Q: The target is the bacterial Clp protease adapter protein ClpS: MRKRSPFPNILPPRADAGGPATAPGVIETISEETKTNLAPPWHVIVRNDPINLMTYVTMVFQKVFGYTRQKAERHMMEVHKRGQSIVWTGGREPAEHYVRVLQQYHLLALMEQAEP

The starting binder is a nanobody: DVQLQASGGGSVQAGGSLRLSCVASQNVSSFLLLGWYRQVPGSQRERVALIAGDETSYAGSVEGRFTISRDNAKNSIYLQMNNLKPEDSAVYYCRAIDDKSYWGQGTQVTVSS

Modelled complex:
């Protein structure tokens, strides 16, 4: 249960101002995807598979998402060390596309809708 | 479409050596992952050796005995198998991955005691 301040929803409209609709961890995927009708976005998640080479996973993230090597390596290390990583977040249809592509590269990929 | 042709299998006594070859119909440098897998009847295919860029990985049961390599000029990957054991008997498949996964037809390796 959250302690709500006395000004939660009845107050000013918020917040928003065209800003992100979700928690901070999704900032880099909110760049103007207009199809996100204020519904929570979808997370694309890759889980660890001990058989995969770390270099291969890194290269897949660079190829699929266009990430820099450093960003792709960060996601790969999260997969390796924490068991999974949220590698992309955004609208449902692009998320479904990314899950299919990652699965074609034989990564353990799935998607989940973010919490409101 | 990509075609992979595996060869080099055969029968050998335990302790012997074999070299498997796999020739691709396009540049092997264009794939993100290349490798060798093996399968005995009644089991799933298992990873033997993988190569991505300059990184290689081996199943624990073959590490130190098997070496994967790549020759971009010949569009080929190889598996040098030394100190072979009866447990290494299987059909060996090469595999290449870019945005799709491709398999060779397999080559039989039989190691006699």
């Amino acid at each position: 249960m959250r302690k709500r301040s006395p000004f939660p929803n009845i107050l000013p409209p918020r917040a928003d101002a065209g800003g992100p609709a979700t928690a901070p961890g999704v900032i880099e995927t909110i760049s103007e995807e207009t199809k996100t009708n204020l519904a929570p976005p979808w997370h694309v998640i890759v889980r660890n598979d001990p058989i995969n080479l770390m270099t291969y996973v890194t290269m897949v993230f660079q190829k699929v998402f266009g990430y820099t090597r450093q960003k792709a390596e960060r996601h790969m290390m999260e997969v390796h060390k924490r068991g999974q990583s949220i590698v992309w977040t955004g609208g449902r249809e692009p998320a479904e596309h990314y899950v299919r592509v990652l699965q074609q590269y034989h990564l353990l990929a799935l998607m989940e809708q973010a919490e409101p | 479409d990509v075609q992979l042709q595996a060869s080099g299998g055969g029968s050998v006594q335990a302790g012997g050596s074999l070299r498997l070859s796999c020739v691709a119909s396009q540049n092997v440098s264009s794939f993100l992952l290349l490798g060798w897998y093996r399968q005995v009847p009644g089991s799933q295919r298992e990873r033997v050796a993988l190569i991505a860029g300059d990184e290689t990985s081996y199943a624990g049961s073959v590490e130190g005995r098997f070496t994967i390599s790549r020759d971009n000029a010949k569009n080929s990957i190889y598996l040098q198998m030394n100190n072979l054991k009866p447990e290494d008997s299987a059909v060996y498949y090469c595999r290449a991955i870019d945005d799709k996964s491709y398999w060779g037809q397999g080559t039989q390796v039989t190691v006699s005691s």

Numbering runs sequentially along each chain, with no antibody scheme. How does this design sit?

A: Every structure and effect on binding here is a computer prediction, not a measurement. In CDR1, L32 rests against the target's helical Y56, M59 and Y105, while L33 also meets Y56. In CDR2, L50, E55 and S57 gather around target L53, A52 touches target Y56, and E55 hydrogen-bonds to target T55. In CDR3, I97 contacts target Y56 and H106, S101 touches that histidine, and R95 hydrogen-bonds to it. Framework R47 reaches target I51.

Q: Is L33F/T56S, in the binder's CDR1 and CDR2, predicted to improve on the start?

A: No, it is a step backward. L33 lies against target Y56, and binder T56 only grazes target L53, but with both swapped the nanobody cannot be placed reliably. The phenyl ring may be too bulky, though this pair cannot separate the two swaps. The start remains the incumbent, the best design so far.

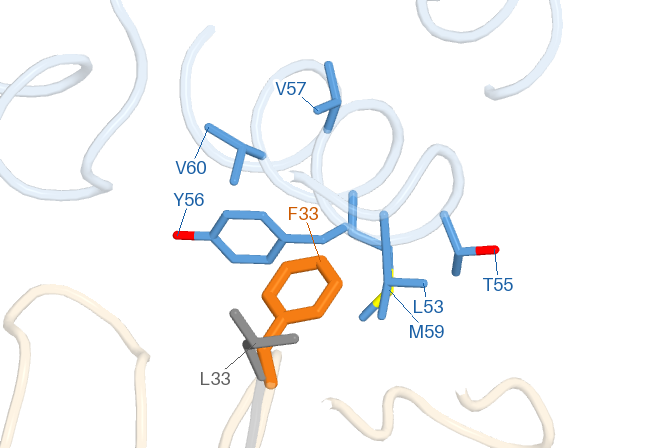
L33F is overlaid on the earlier pose near target L53, T55, Y56 and M59, with the old side chain gray, the new one orange and target residues blue. Here and below, any dashes link polar atoms that lie close in one sampled model; only those that persist from model to model count as bonds in the text.

Q: If the binder carries E55N in CDR2, is binding expected to get stronger?

A: No, it is expected to weaken. E55 touches target L53 and T55 and hydrogen-bonds to both the backbone and side chain of T55. Asparagine is shorter and uncharged, so it probably cannot reproduce those bonds, and the pose becomes uncertain.

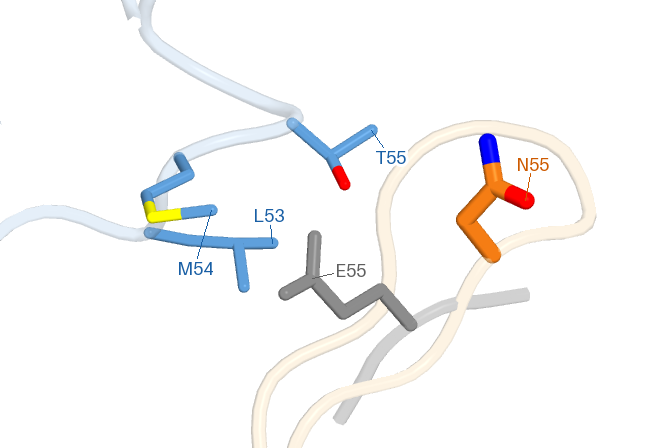
E55N is shown with target L53, M54 and T55.

Q: Is predicted binding lower or higher after L33M in CDR1?

A: Neither; it is essentially the same. Methionine keeps leucine's contact with target Y56 and also reaches L53. Elsewhere, binder L50 picks up target I51, and binder E55 picks up target M54. A flexible hydrophobic chain seems acceptable here, but the extra contacts bring no clear gain, so L33 stays.

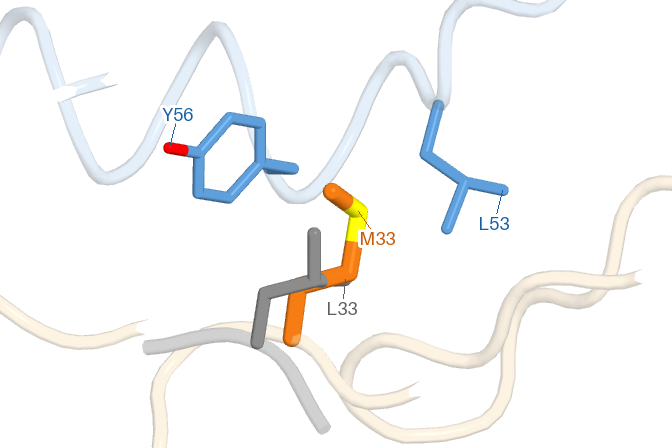
L33M is shown beside target L53 and Y56.

Q: Should L33S count as a predicted downgrade from the incumbent?

A: Yes, a downgrade. Leucine offers a hydrocarbon surface to the ring of target Y56, whereas small, polar serine probably leaves a gap. No dependable binding arrangement emerges.

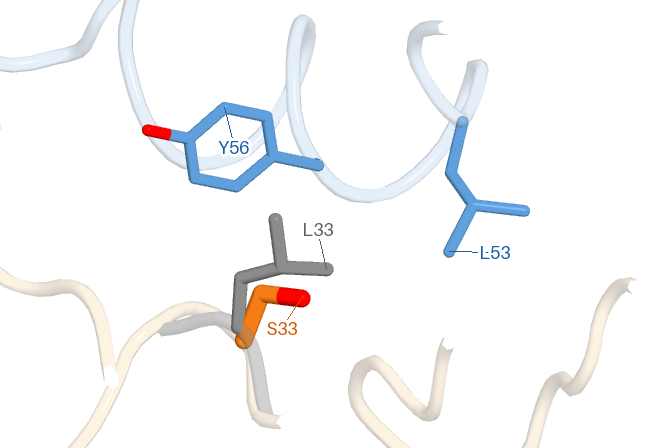
L33S is overlaid on the earlier pose by target L53 and Y56.

Q: Is L33F on its own predicted to be an improvement?

A: No, a step backward. Leucine's contact with target Y56 gives way to an unsettled pose, so phenylalanine is unfavorable even without T56S. Taken with methionine and serine, this suggests that position 33 needs a medium-sized hydrophobic chain, with little room for a rigid ring.

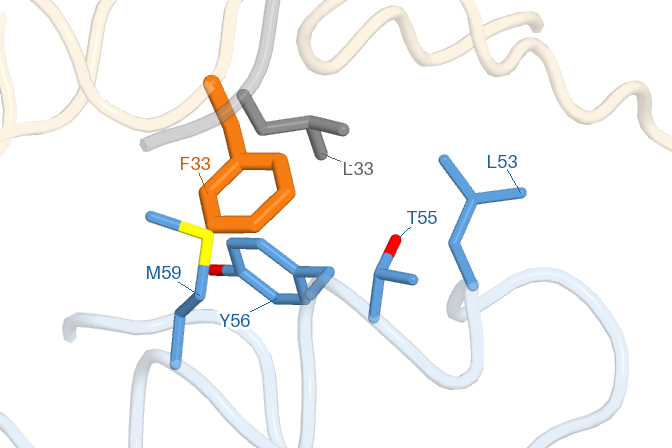
L33F is shown among target L53, T55, Y56 and M59.

Q: With S57M in CDR2 and D98K in CDR3, would modelled binding get stronger?

A: Yes, it would. Serine touches only target L53, while methionine also reaches I51. D98 brushes target Y105, and K98 brushes both Y105 and K63. Binder I97 gains target Y105, although L50 loosens from target L53 and S101 from target H106. Broader hydrophobic contact may help, as may the charge reversal, but neither swap can take sole credit. Both enter the incumbent.

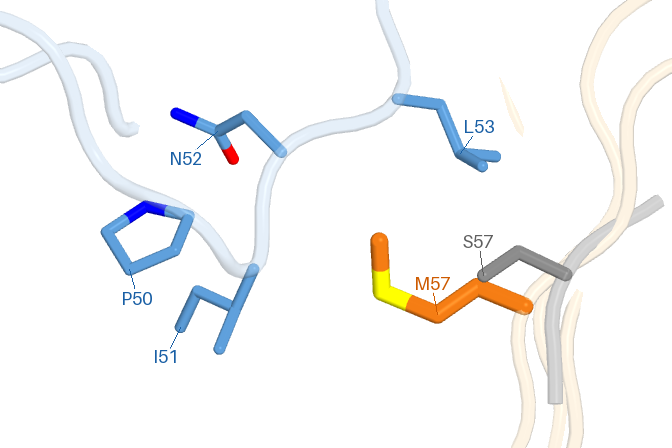
S57M is shown next to target P50, I51, N52 and L53.

Q: Is computed binding lower or higher after L32M/A52L/G53T, across CDR1 and CDR2?

A: Much lower. In the incumbent, L32 contacts target Y56, M59, K63 and Y105, A52 nestles against target L53, T55 and Y56, and G53 skims target T55 and M59. The variant has no trustworthy pose. Enlarging two tiny residues so close to the helix could crowd it, but losing leucine at 32 could matter just as much.

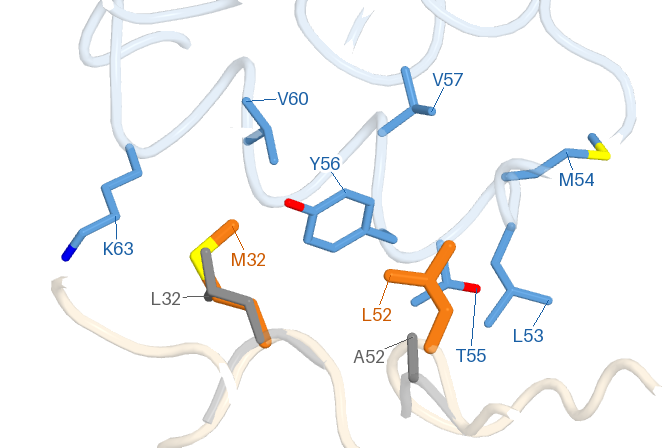
L32M and A52L are overlaid on the earlier pose by target L53, T55, Y56, V60 and K63.

Q: Is M57D, in CDR2, a downgrade in the predictions?

A: Yes, it is. Methionine lies against target I51 and L53, and with aspartate the placement becomes doubtful. Uncharged serine is accommodated here in the starting design, so the likely difficulty is a negative charge beside two hydrophobic side chains.

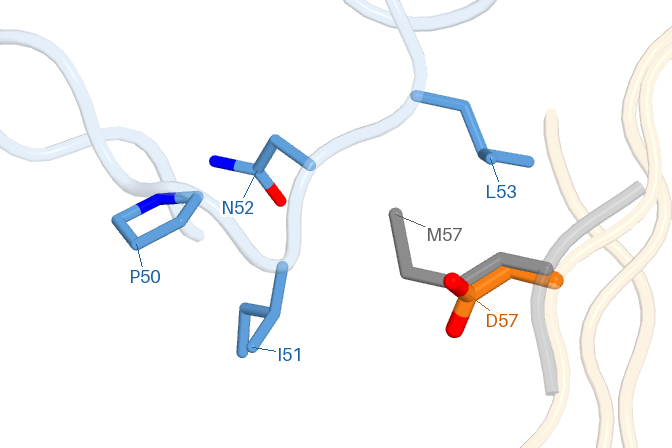
M57D is shown near target P50, I51, N52 and L53.

Q: Is D99L, in CDR3, expected to improve on the incumbent?

A: No, it is a large step backward. D99 makes only glancing contact with target Y105, yet leucine leaves the model without a clear pose. The contacts do not explain this; aspartate might support the shape of the loop.

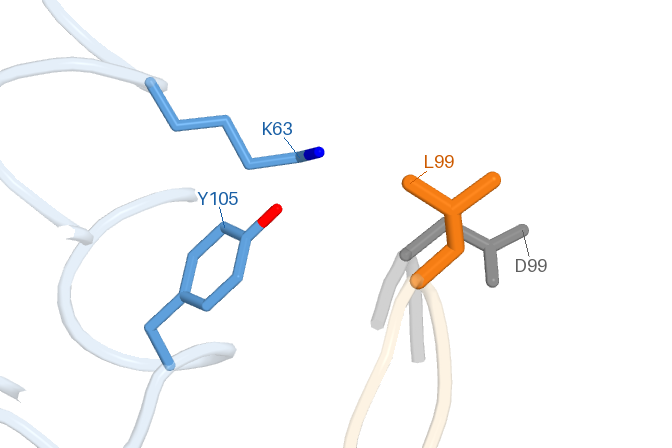
D99L is shown with target K63 and Y105.

Q: If CDR3 carries S101D, does predicted binding get stronger?

A: Yes, it does. S101 has no consistent target contact in the incumbent, whereas aspartate hydrogen-bonds to target H106. A carboxylate is a good acceptor for a histidine ring's NH, which plausibly explains the gain. Binder L32 also adds target V60 to its neighbors. D101 is carried forward.

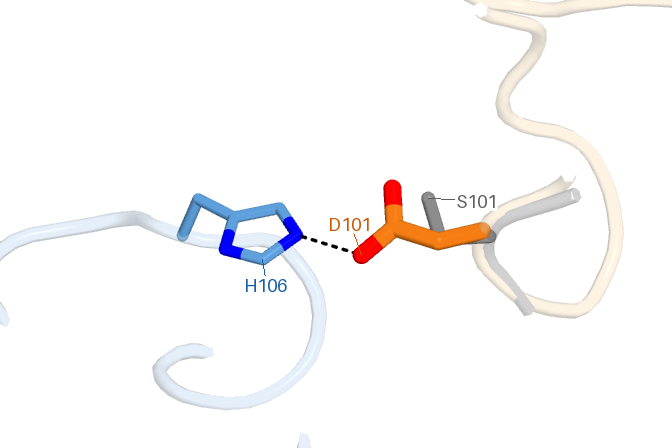
S101D is shown beside target H106.

Q: Is modelled binding lower or higher after V28I in CDR1 with L50N/M57S in CDR2?

A: Higher. Position 28 makes no lasting target contact as either valine or isoleucine. L50 grazes target I51 and L53, while N50 grazes only L53. Returning to serine at 57 likewise gives up I51 and keeps L53. These thinner contacts do not account for the gain, and no single swap is isolated, but reaching target I51 appears dispensable. All three join the incumbent.

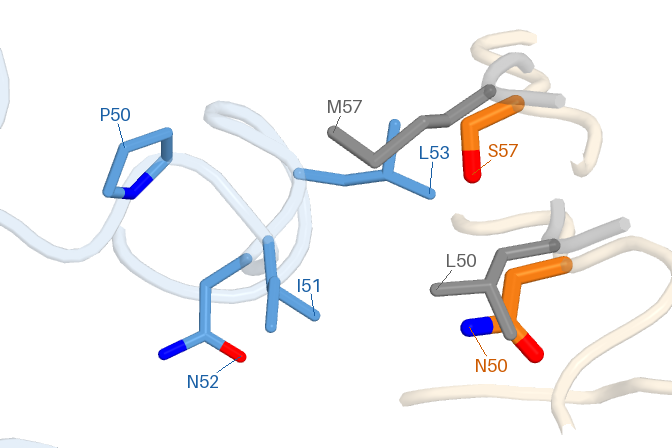
M57S and L50N are shown by target P50, I51, N52 and L53.

Q: Should R95T/K98H/D101L, all in CDR3, be considered a predicted downgrade?

A: Yes, a large one. R95 and D101 both hydrogen-bond to target H106. T95 has no regular target contact, and L101 leans on the histidine but its side chain cannot hydrogen-bond. H98 brushes target K63 and Y105 much as lysine does. Leaving H106 without either polar partner is a plausible cause, though the blame cannot be divided among the swaps.

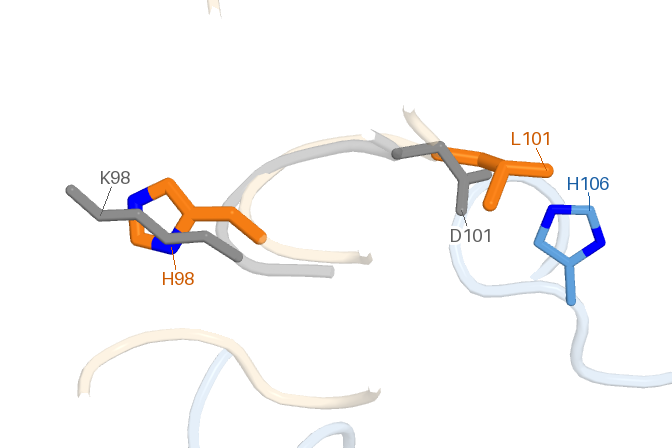
K98H and D101L are shown with target H106.

Q: Is L32I, in CDR1, predicted to be an improvement?

A: No, a major step backward. L32 is surrounded by target Y56, M59, V60, K63 and Y105, and isoleucine yields no reliable pose. The two residues are equally large and both hydrophobic, which points to shape: isoleucine branches closer to the backbone and may not fit the same hollow.

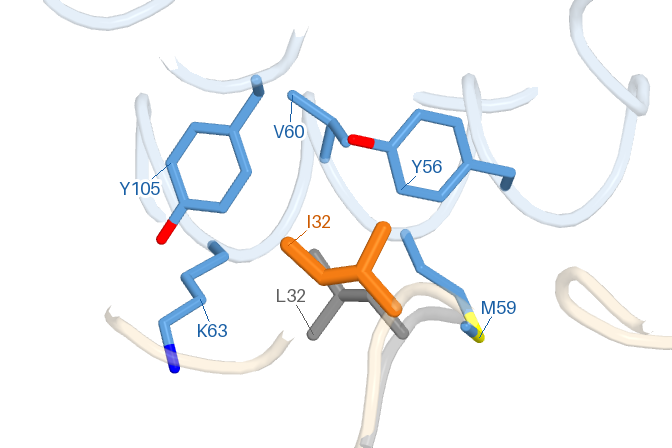
L32I is overlaid on the earlier pose among target Y56, M59, V60, K63 and Y105.

Q: If the present incumbent carries L33F, would computed binding get stronger?

A: No, it would weaken sharply. Once again, leucine sits against target Y56 while phenylalanine leaves the placement unresolved. The swaps accumulated elsewhere apparently make no room for the ring.

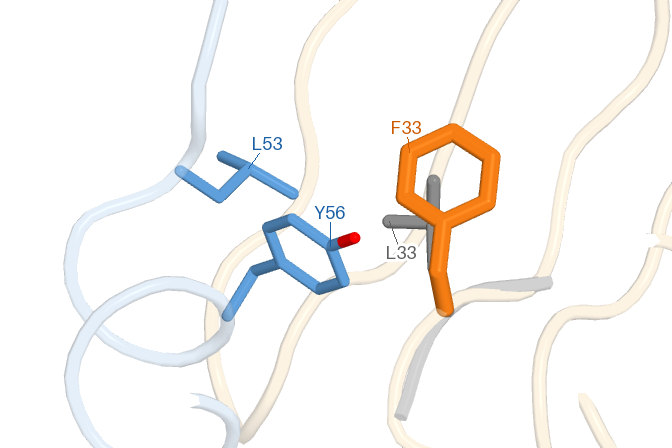
L33F is overlaid on the earlier pose beside target L53 and Y56.

Q: Is predicted binding lower or higher after L32F?

A: Far lower. Phenylalanine touches the same target residues as leucine, namely Y56, M59, V60, K63 and Y105, so the contacts alone do not explain the drop. The larger, flat ring may fit among them less comfortably.

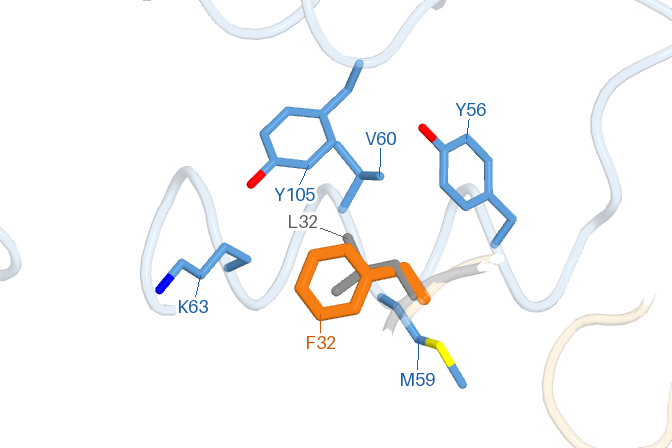
L32F is shown among target Y56, M59, V60, K63 and Y105.

Q: Does L32V/S57P, in CDR1 and CDR2, count as a downgrade in the model?

A: Yes, a severe one. L32 occupies its hollow by target Y56 and Y105, and S57 touches target L53, but the variant cannot be positioned with confidence. Valine is shorter than leucine and branches early like isoleucine, while proline removes a backbone NH and could distort CDR2. Either or both may be responsible.

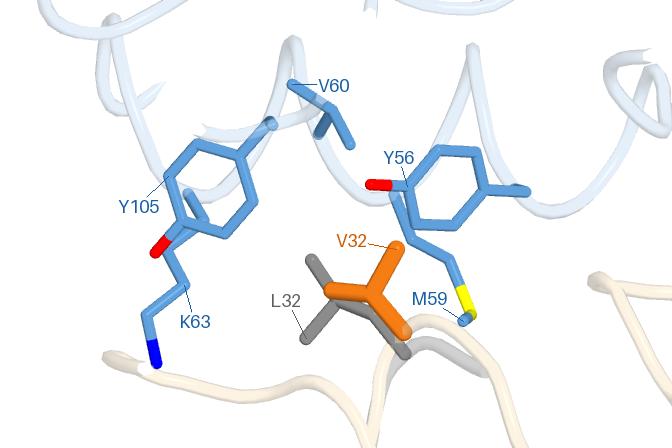
L32V is overlaid on the earlier pose by target Y56, M59, V60, K63 and Y105.

Q: Is R95H, at the base of CDR3, predicted to improve on the incumbent?

A: Yes, it is an improvement, and H95 is kept. Arginine hydrogen-bonds to target H106, whereas histidine has no persistent target contact, so the gain is not explained by any new interaction of its own. Binder D101 still bonds to H106 and may be partner enough. This also suggests that losing arginine's bond is not, by itself, why R95T/K98H/D101L fares poorly.

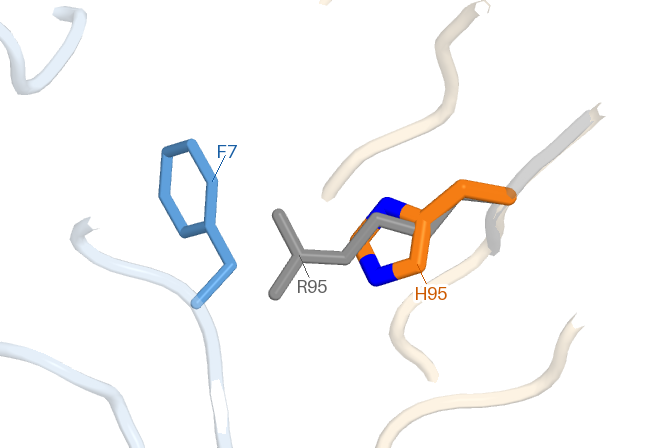
R95H is shown with target F7, with the old binder overlaid on the new pose.

Q: Which design comes out best overall?

A: It carries V28I/L50N/R95H/D98K/S101D relative to the start, with position 57 back at serine. It is predicted to bind far better than the starting design, and its interface is modelled with confidence.

Its sequence is: DVQLQASGGGSVQAGGSLRLSCVASQNISSFLLLGWYRQVPGSQRERVANIAGDETSYAGSVEGRFTISRDNAKNSIYLQMNNLKPEDSAVYYCHAIKDKDYWGQGTQVTVSS

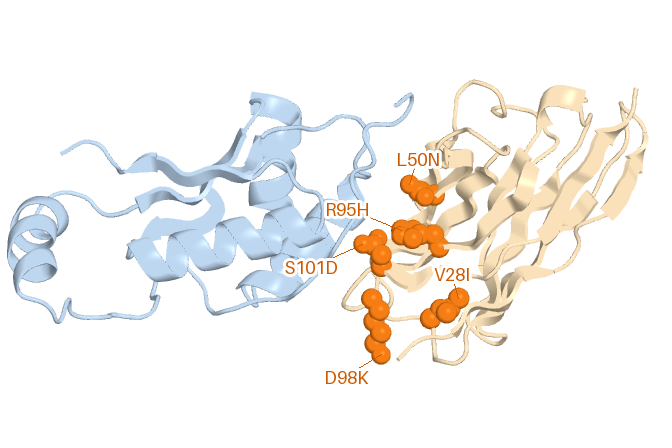
The whole final complex is shown with the target pale blue, the binder pale orange and side chains that differ from the start as orange spheres.

Q: What does this target want from a binder?

A: The predictions favor a closely fitted hydrophobic center with polar anchors around it. Binder position 32 wants leucine, set among target Y56, M59, V60, K63 and Y105; isoleucine and phenylalanine each do far worse. Position 33 wants a medium-sized hydrophobic chain against target Y56, with leucine and methionine about equal. I97 completes this center against target Y56 and Y105.

In CDR2, the favored design keeps a small A52 against target L53, T55 and Y56, and an uncharged S57 beside target L53. Binder E55 supplies the long acidic side chain that hydrogen-bonds to target T55 and to the backbone of M54 and T55.

In CDR3, the predictions favor aspartate at 101 to bond with target H106, and histidine over arginine at 95. K98 bonds to target K63 through its own backbone, so a need for lysine there is unproven, as are the separate contributions of I28 and N50.

The predictions argue against reshaping L32, placing phenylalanine or serine at 33, shortening E55 to asparagine, putting aspartate at 57 and replacing D99 with leucine. Enlarging A52 and G53 or adding proline at 57 is also suspect, though those swaps appear only in combinations.